Student: The target is a bacterial PTS EIIB type-2 domain-containing protein, possibly a single domain of it: MKVSKIMCACGSGLGSSLMVEMNIQDVLKKMGIEGISVSHSTTSDVKPGAADLFVVGRDLADFIKDVPEEQIIVLQNIIDKNELEEKLREKNIEA

The starting design is an 84-residue minibinder: NNYSPRDQQKYREIVALFLDAVDDFARGVKSIPDVDDFERKLAARLRQTARRDIRDQGLAEEAIRRIEARLRRMFDRARRRLAQ

Folding the sequences together gives this model.
């Protein structure tokens, strides 16, 4: 899928979202993908059209409405970079 | 010197954000190499953020020095815990 912007969020706080953002940037670099904007946000900012792909913790999964399921990654463990990499690869991301 | 209210607010926001990130990371981290890697990457991100968001360059450099010192103490605690 073509992705220009990734937004991440989790219910545990803004610092957790920054950590997830940095992990996303690490994984994208490992995958050789450049040119994607990655940002962290609060729960209220997770809305249709705010990004091309949303990466969220499982605690937020039930609160996301009107965003197509193909545009959502739910992390069971937000610190698990292997889980993150696997799920990002499944999306077949193109910048 | 007197720093603008805007820059003082940006400084406080940066402090809160980066301390929160380390606190969350430290609760879940399992190895000393991962602490070292995260500390290096977070320090680079801190410098980028402070220099971008704080208009007074003297305050930006002061913020970097002060915040890095606080983060270093937190990372050192995490390393000591993991070494046990």
């Amino acid at each position: 899928m073509k992705v220009s912007k990734i937004m991440c969020a989790c219910g545990s706080g803004l610092g957790s979202s920054l950590m997830v953002e940095m992990n996303i940037q690490d994984v994208l670099k490992k995958m050789g993908i450049e040119g994607i904007s990655v940002s962290h946000s609060t729960t209220s900012d997770v809305k249709p059209g705010a990004a091309d792909l949303f990466v969220v913790g499982r605690d937020l999964a039930d609160f996301i409405k009107d965003v197509p399921e193909e545009q959502i990654i739910v992390l069971q463990n937000i610190i698990d970079k292997n889980e993150l990499e696997e799920k990002l690869r499944e999306k077949n991301i193109e910048a | 010197n007197n720093y603008s209210p805007r820059d003082q607010q940006k400084y406080r926001e940066i402090v809160a954000l980066f301390l929160d990130a380390v606190d969350d990371f430290a609760r879940g981290v399992k190895s000393i190499p991962d602490v070292d890697d995260f500390e290096r990457k977070l320090a680079a991100r801190l410098r980028q953020t402070a220099r971008r968001d704080i208009r007074d360059q003297g305050l930006a450099e002061e913020a970097i020095r002060r915040i890095e010192a606080r983060l270093r103490r937190m990372f050192d605690r995490a390393r000591r815990r993991l070494a046990q």

How does it sit on the target?

Tutor: Every structure and outcome here is a computed prediction, with no laboratory measurement behind it. On the binder's first helix, Leu17 rests against target Leu14 and Leu18, Phe18 against target Leu18, and Phe25 against target Met19. Binder Asp20 and Ala21 cover target Gly15, with Asp20 hydrogen-bonding to its backbone, while binder Asp24 bonds to the backbone and side chain of target Ser16.

On the second helix, Phe38 and Leu42 meet target Met22. Binder Lys41 and Arg45 form salt bridges with target Asp26 and Glu21, respectively. Like charges also approach each other: binder Asp37 lies near target Asp26, and binder Lys41 near target Lys81. Each round alters the template, the best binder so far, and is compared with it.

Student: What happens with leucine in place of Ala21, on the first helix?

Tutor: It ranks lower. Alanine lies against target Gly15, and the leucine variant cannot be placed reliably. Glycine lets a neighboring helix come very close, so there is probably too little room for leucine.

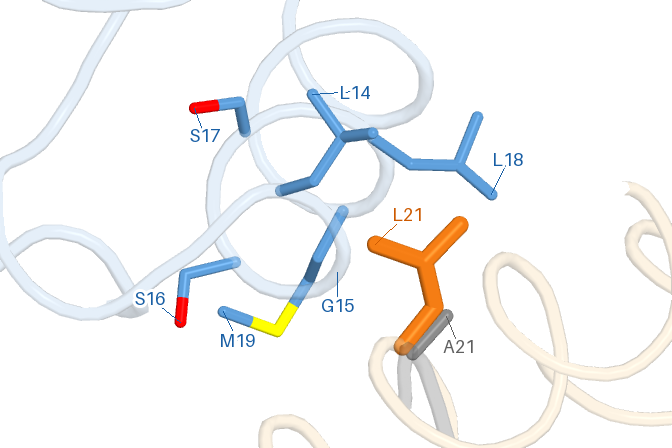
Leucine in place of Ala21, overlaid on the template's pose near target Gly15, Leu18 and Met19, with the old side chain gray, the new orange and target residues blue. The close-ups each come from a single predicted structure, whose polar contacts are dashed; the text goes by what most predictions agree on, which may be fewer bonds.

Student: And lysine in place of Ala21, with asparagine in place of Arg45 on the second helix?

Tutor: The pair underperforms in silico, and its pose is uncertain. Lysine may crowd target Gly15, and neutral asparagine cannot keep the salt bridge to target Glu21. Either could be responsible.

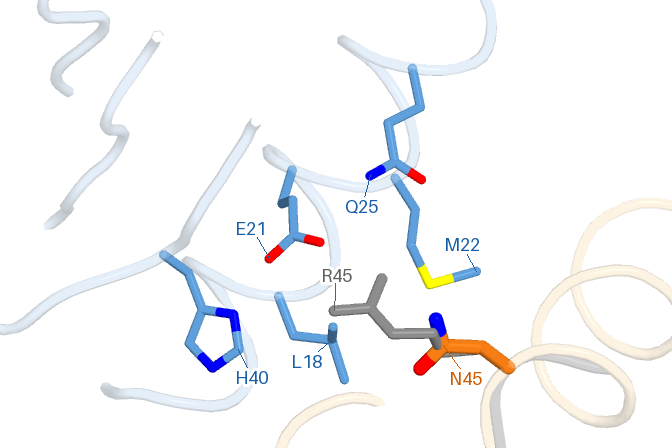
Asparagine in place of Arg45, overlaid on the template's pose near target Leu18 and Glu21.

Student: What about arginine in place of Ala21 and lysine in place of Arg45?

Tutor: Binding is predicted to be far weaker, with no dependable arrangement to inspect. Lysine preserves the positive charge at 45, so I suspect the bulky arginine facing target Gly15, though this round does not separate them.

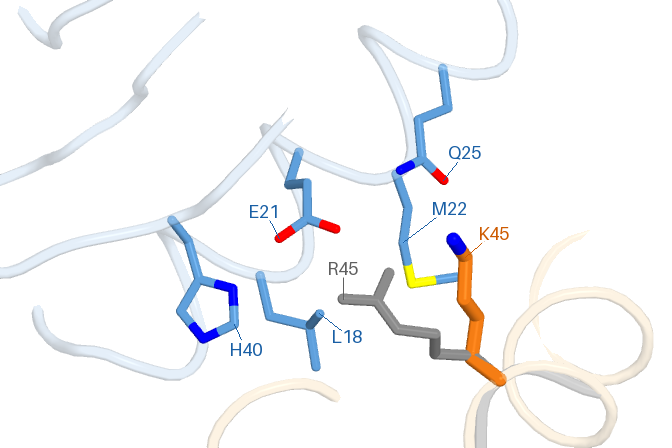
Lysine in place of Arg45, overlaid on the template's pose near target Glu21 and Met22.

Student: On the first helix, how do glutamate in place of Asp20 and valine in place of Asp24 fare?

Tutor: They rank higher, and both enter the template. The longer Glu20 keeps the backbone hydrogen bond to target Gly15 and also reaches Gly13. Val24 gives up the hydrogen bonds to target Ser16 but nestles against Ser16 and Met19. Extra reach, added nonpolar contact or both may account for the gain.

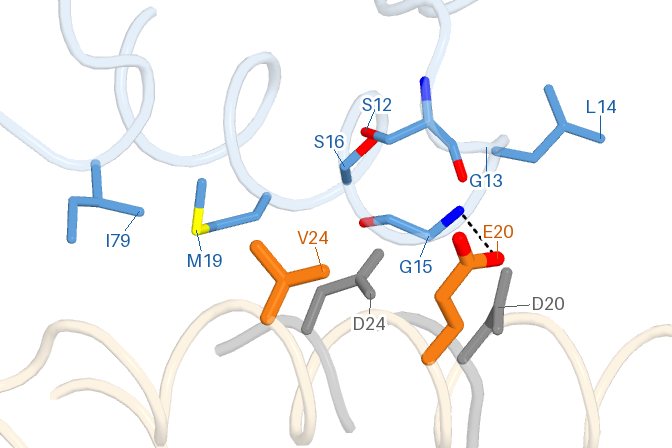
Glutamate in place of Asp20 and valine in place of Asp24, beside target Gly13, Gly15, Ser16 and Met19.

Student: What does threonine in place of Ala21 do?

Tutor: The ranking is about level, so alanine stays. Threonine still touches target Gly15, adds a hydrogen bond to its backbone, and reaches target Leu18 and Met19. A modest enlargement seems to fit, but additional contacts need not mean a better design.

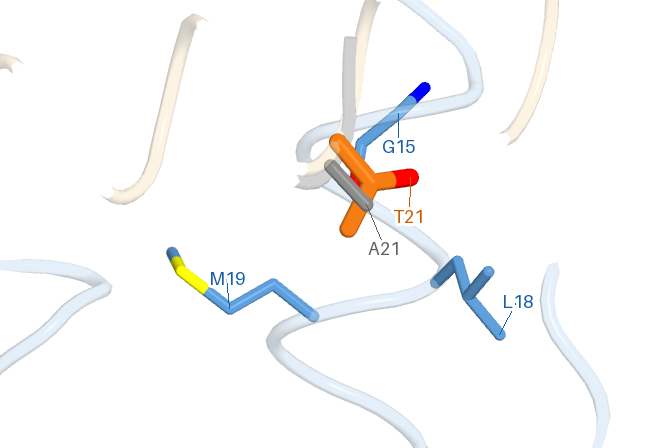
Threonine in place of Ala21, beside target Gly15, Leu18 and Met19.

Student: Suppose the second helix has phenylalanine in place of Leu42 and tyrosine in place of Arg45?

Tutor: That is predicted to weaken binding greatly. The original residues meet target Met22 and Glu21, whereas the variant has no trustworthy pose. Tyrosine removes the charge needed for the salt bridge, and either ring might be hard to accommodate.

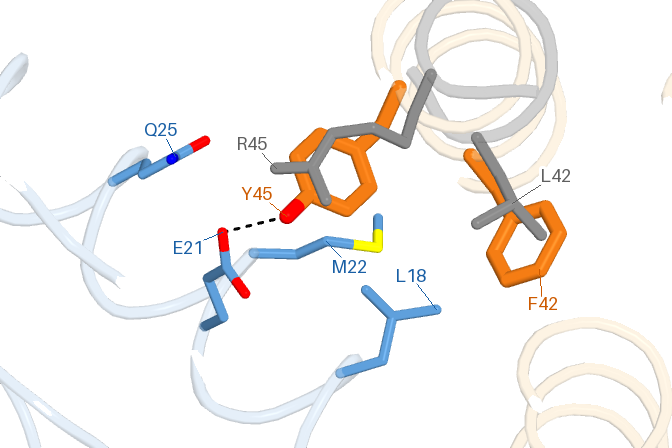
Phenylalanine in place of Leu42 and tyrosine in place of Arg45, near target Glu21 and Met22.

Student: And serine in place of Glu20, with methionine in place of Val24?

Tutor: This variant ranks far lower, and its placement is unreliable. Serine may be too short to span target Gly13 and Gly15, while methionine may fit poorly where compact valine meets target Ser16 and Met19.

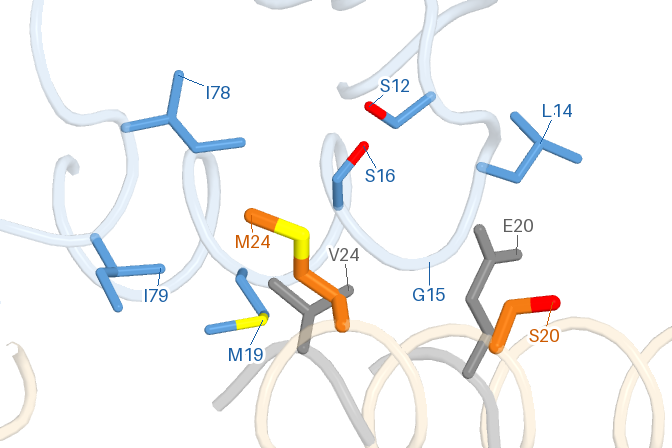
Serine in place of Glu20 and methionine in place of Val24, near target Gly15, Ser16 and Met19.

Student: What about serine in place of Asp56, in a binder loop?

Tutor: Predicted binding is essentially unchanged, and the template stands. Neither residue makes lasting contact with the target, which may be why the lost charge matters little.

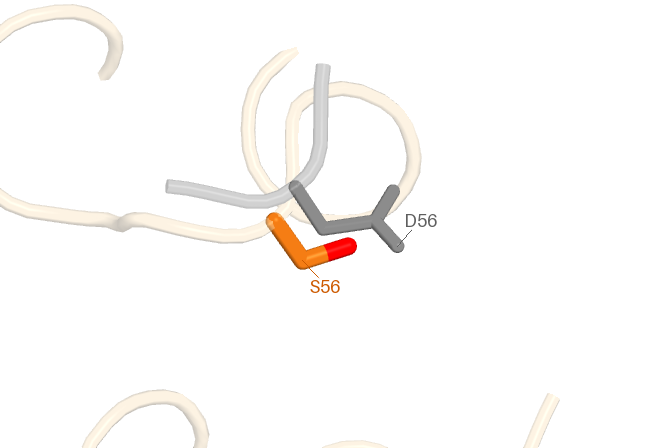
Serine in place of Asp56, with no target residue close enough to show.

Student: And serine in place of Asn1, at the binder's amino terminus?

Tutor: It performs comparably in silico and is not kept. With either side chain, this loop position has no consistent partner on the target.

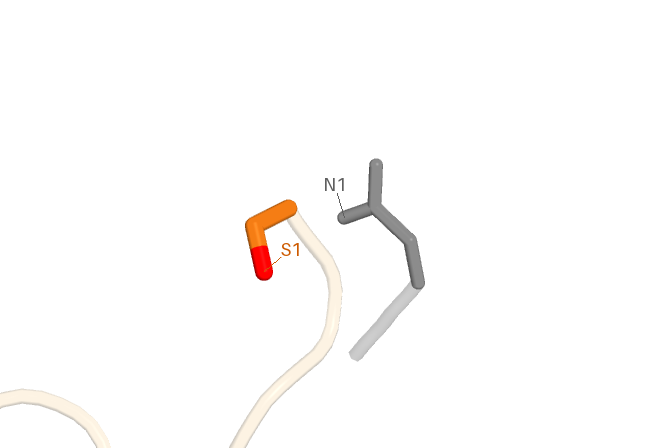
Serine in place of Asn1, with the template overlaid on the new pose and no target residue nearby.

Student: How does glutamate in place of Gly28, on the first helix, fare?

Tutor: It is predicted to bind more weakly. Glycine only grazes target Ile79, while glutamate settles against it, as does binder Ser31. Those added contacts do not explain the decline.

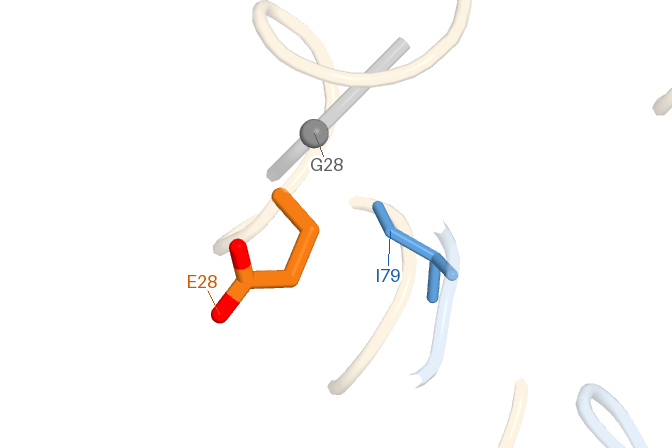
Glutamate in place of Gly28, beside target Ile79.

Student: What does tyrosine in place of Arg45 do alone?

Tutor: It underperforms heavily in silico, leaving no credible pose. This substitution is thus enough for a large loss even with Leu42 intact. The likely reason is that a neutral ring cannot replace arginine's charge pairing with target Glu21.

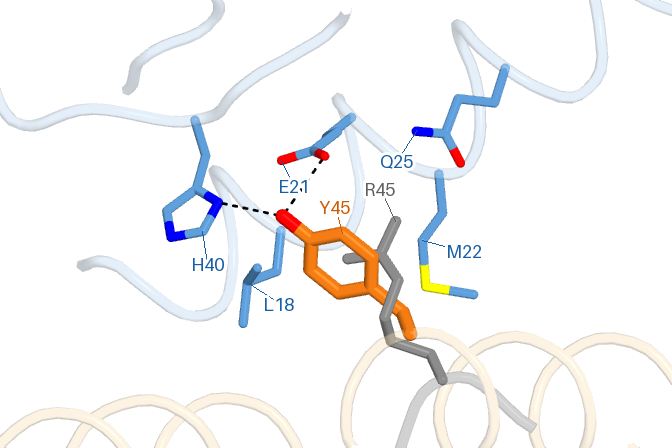
Tyrosine in place of Arg45, near target Leu18, Glu21 and Met22.

Student: And methionine in place of Leu17, on the first helix?

Tutor: It is predicted to bind more tightly and becomes the template. Methionine meets target Leu14 and Leu18 just as leucine does, and binder Glu20 gains a hydrogen bond to target Ser16. Perhaps the flexible, unbranched side chain lets the helix settle more comfortably against this nonpolar patch.

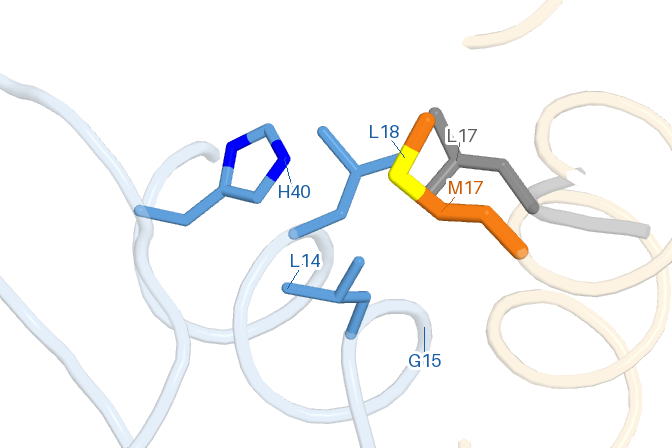
Methionine in place of Leu17, beside target Leu14 and Leu18.

Student: Along the same helix, what about tryptophan in place of Phe18 and serine in place of Glu20?

Tutor: Together they rank far lower. Tryptophan retains the contact with target Leu18, but serine merely brushes target Gly15 and Ser16, losing glutamate's hydrogen bonds to both and its contact with Gly13. That loss looks costly, though the larger ring could also contribute.

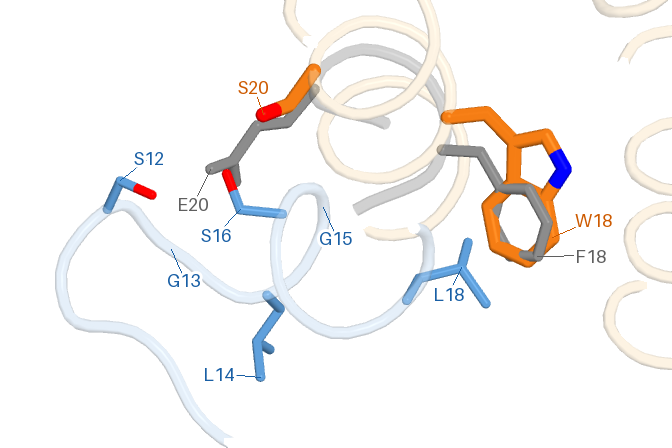
Tryptophan in place of Phe18 and serine in place of Glu20, near target Gly15, Ser16 and Leu18.

Student: And tryptophan in place of Phe18 by itself?

Tutor: Predicted binding weakens sharply. Phenylalanine lies on target Leu18, but with tryptophan the complex has no convincing arrangement, suggesting that the double ring is too bulky. The previous loss therefore cannot be assigned simply to serine.

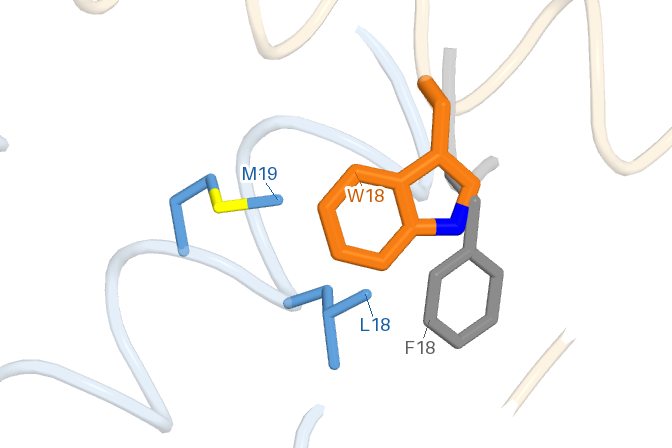
Tryptophan in place of Phe18, near target Leu18 and Met19.

Student: What comes of glutamate in place of Gly28, with proline in place of Gln57 on the third helix?

Tutor: The pair roughly ties with the template, and neither is kept. Glutamate again rests on target Ile79, while position 57 has no stable target contact before or after. Both the template and the accompanying substitution differ from the earlier Gly28 round, so proline cannot be credited with a rescue.

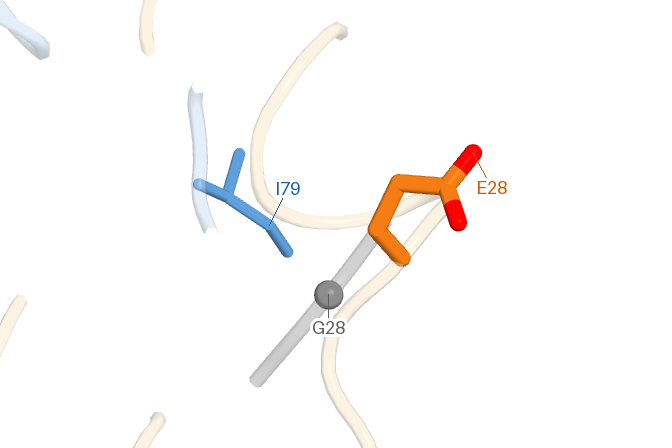
Glutamate in place of Gly28, next to target Ile79.

Student: How about tyrosine in place of Phe18 and isoleucine in place of Glu20?

Tutor: They underperform by a wide margin in silico. Tyrosine still meets target Leu18. Isoleucine touches target Gly15, but loses Gly13 and the hydrogen bonds to Gly15 and Ser16, which a hydrocarbon side chain cannot make. Tyrosine's hydroxyl may also be unwelcome in nonpolar surroundings.

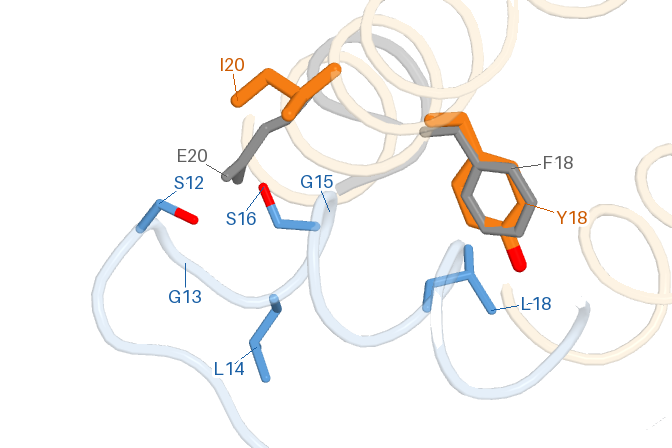
Tyrosine in place of Phe18 and isoleucine in place of Glu20, near target Gly15, Ser16 and Leu18.

Student: And glycine in place of Glu20, with arginine in place of Lys41 on the second helix?

Tutor: This ranks lower. Glycine hardly reaches target Gly15, and glutamate's hydrogen bonds disappear. Arginine keeps the salt bridge to target Asp26 and presses against it, but lies near the positive target Lys81. Binder Phe25 also picks up contact with target Met19. Losing glutamate plausibly outweighs these gains, although arginine's own effect is unresolved.

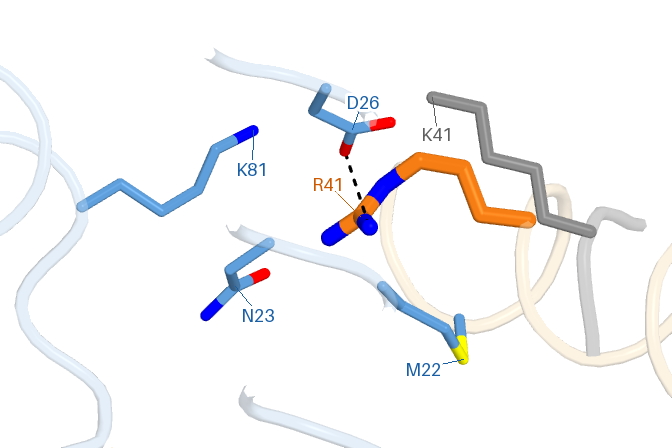
Arginine in place of Lys41, near target Asp26 and Lys81.

Student: What does alanine in place of Val22, on the first helix, do?

Tutor: It outperforms the template in silico and is carried forward. Neither residue steadily touches the target, yet binder Glu20 gains a hydrogen bond to the backbone of target Ser16. The effect is presumably indirect, perhaps through a shift in how the binder's helices fit together.

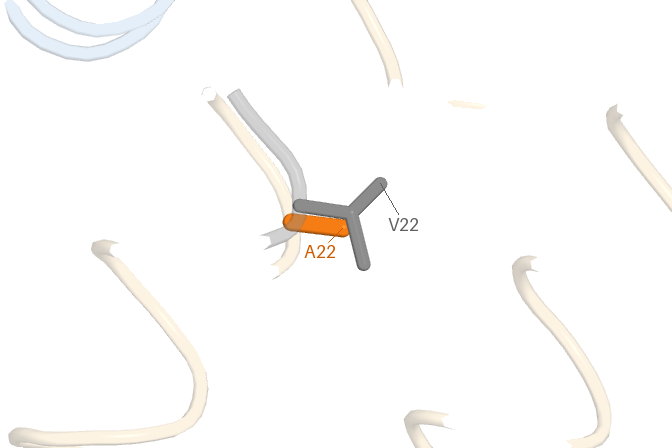
Alanine in place of Val22, with no target residue close enough to show.

Student: And methionine in place of Phe38, on the second helix?

Tutor: The ranking holds about steady, so phenylalanine remains. The ring spans target Met19 and Met22, whereas methionine meets only Met19, and binder Glu20 loses its bond to the backbone of target Ser16. The contacts do not explain why this costs so little.

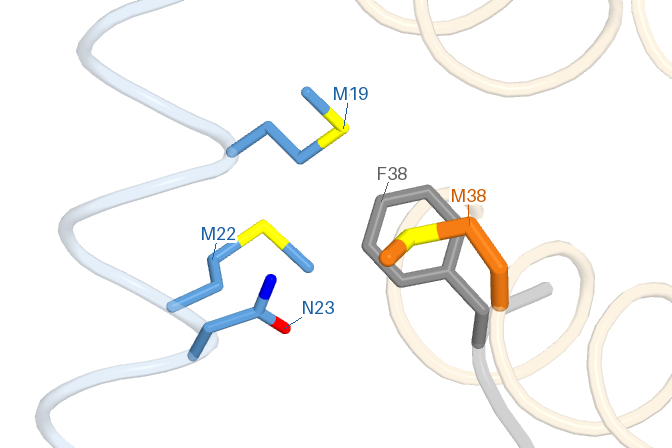
Methionine in place of Phe38, beside target Met19 and Met22.

Student: Which design ranks highest overall?

Tutor: The one carrying Met17, Glu20, Ala22 and Val24, which ranks far above the start: NNYSPRDQQKYREIVAMFLEAADVFARGVKSIPDVDDFERKLAARLRQTARRDIRDQGLAEEAIRRIEARLRRMFDRARRRLAQ

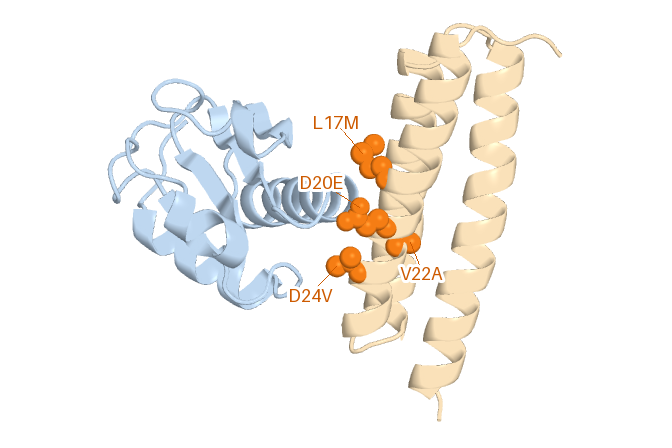
The final complex, with the target pale blue, the binder pale orange and side chains that differ from the start as orange spheres.

Student: What does this target want from a binder?

Tutor: The predictions favor a nonpolar face over target Leu14, Leu18, Met19 and Met22. The binder supplies it with flexible Met17, Phe18, compact Val24, Phe25, Leu42, and phenylalanine or methionine at 38. Position 21, facing target Gly15, does best small, as alanine or threonine, and alanine is preferred to valine at 22.

Around that face, they favor polar anchors: Glu20 hydrogen-bonding to target Gly15 and Ser16, Arg45 pairing with target Glu21, and Lys41 with target Asp26. They argue against leucine at 21, tryptophan at 18 and tyrosine at 45, and show no benefit from glutamate at 28. Long, charged residues at 21 and short or nonpolar ones at 20 also look best avoided, though that evidence comes only from paired substitutions.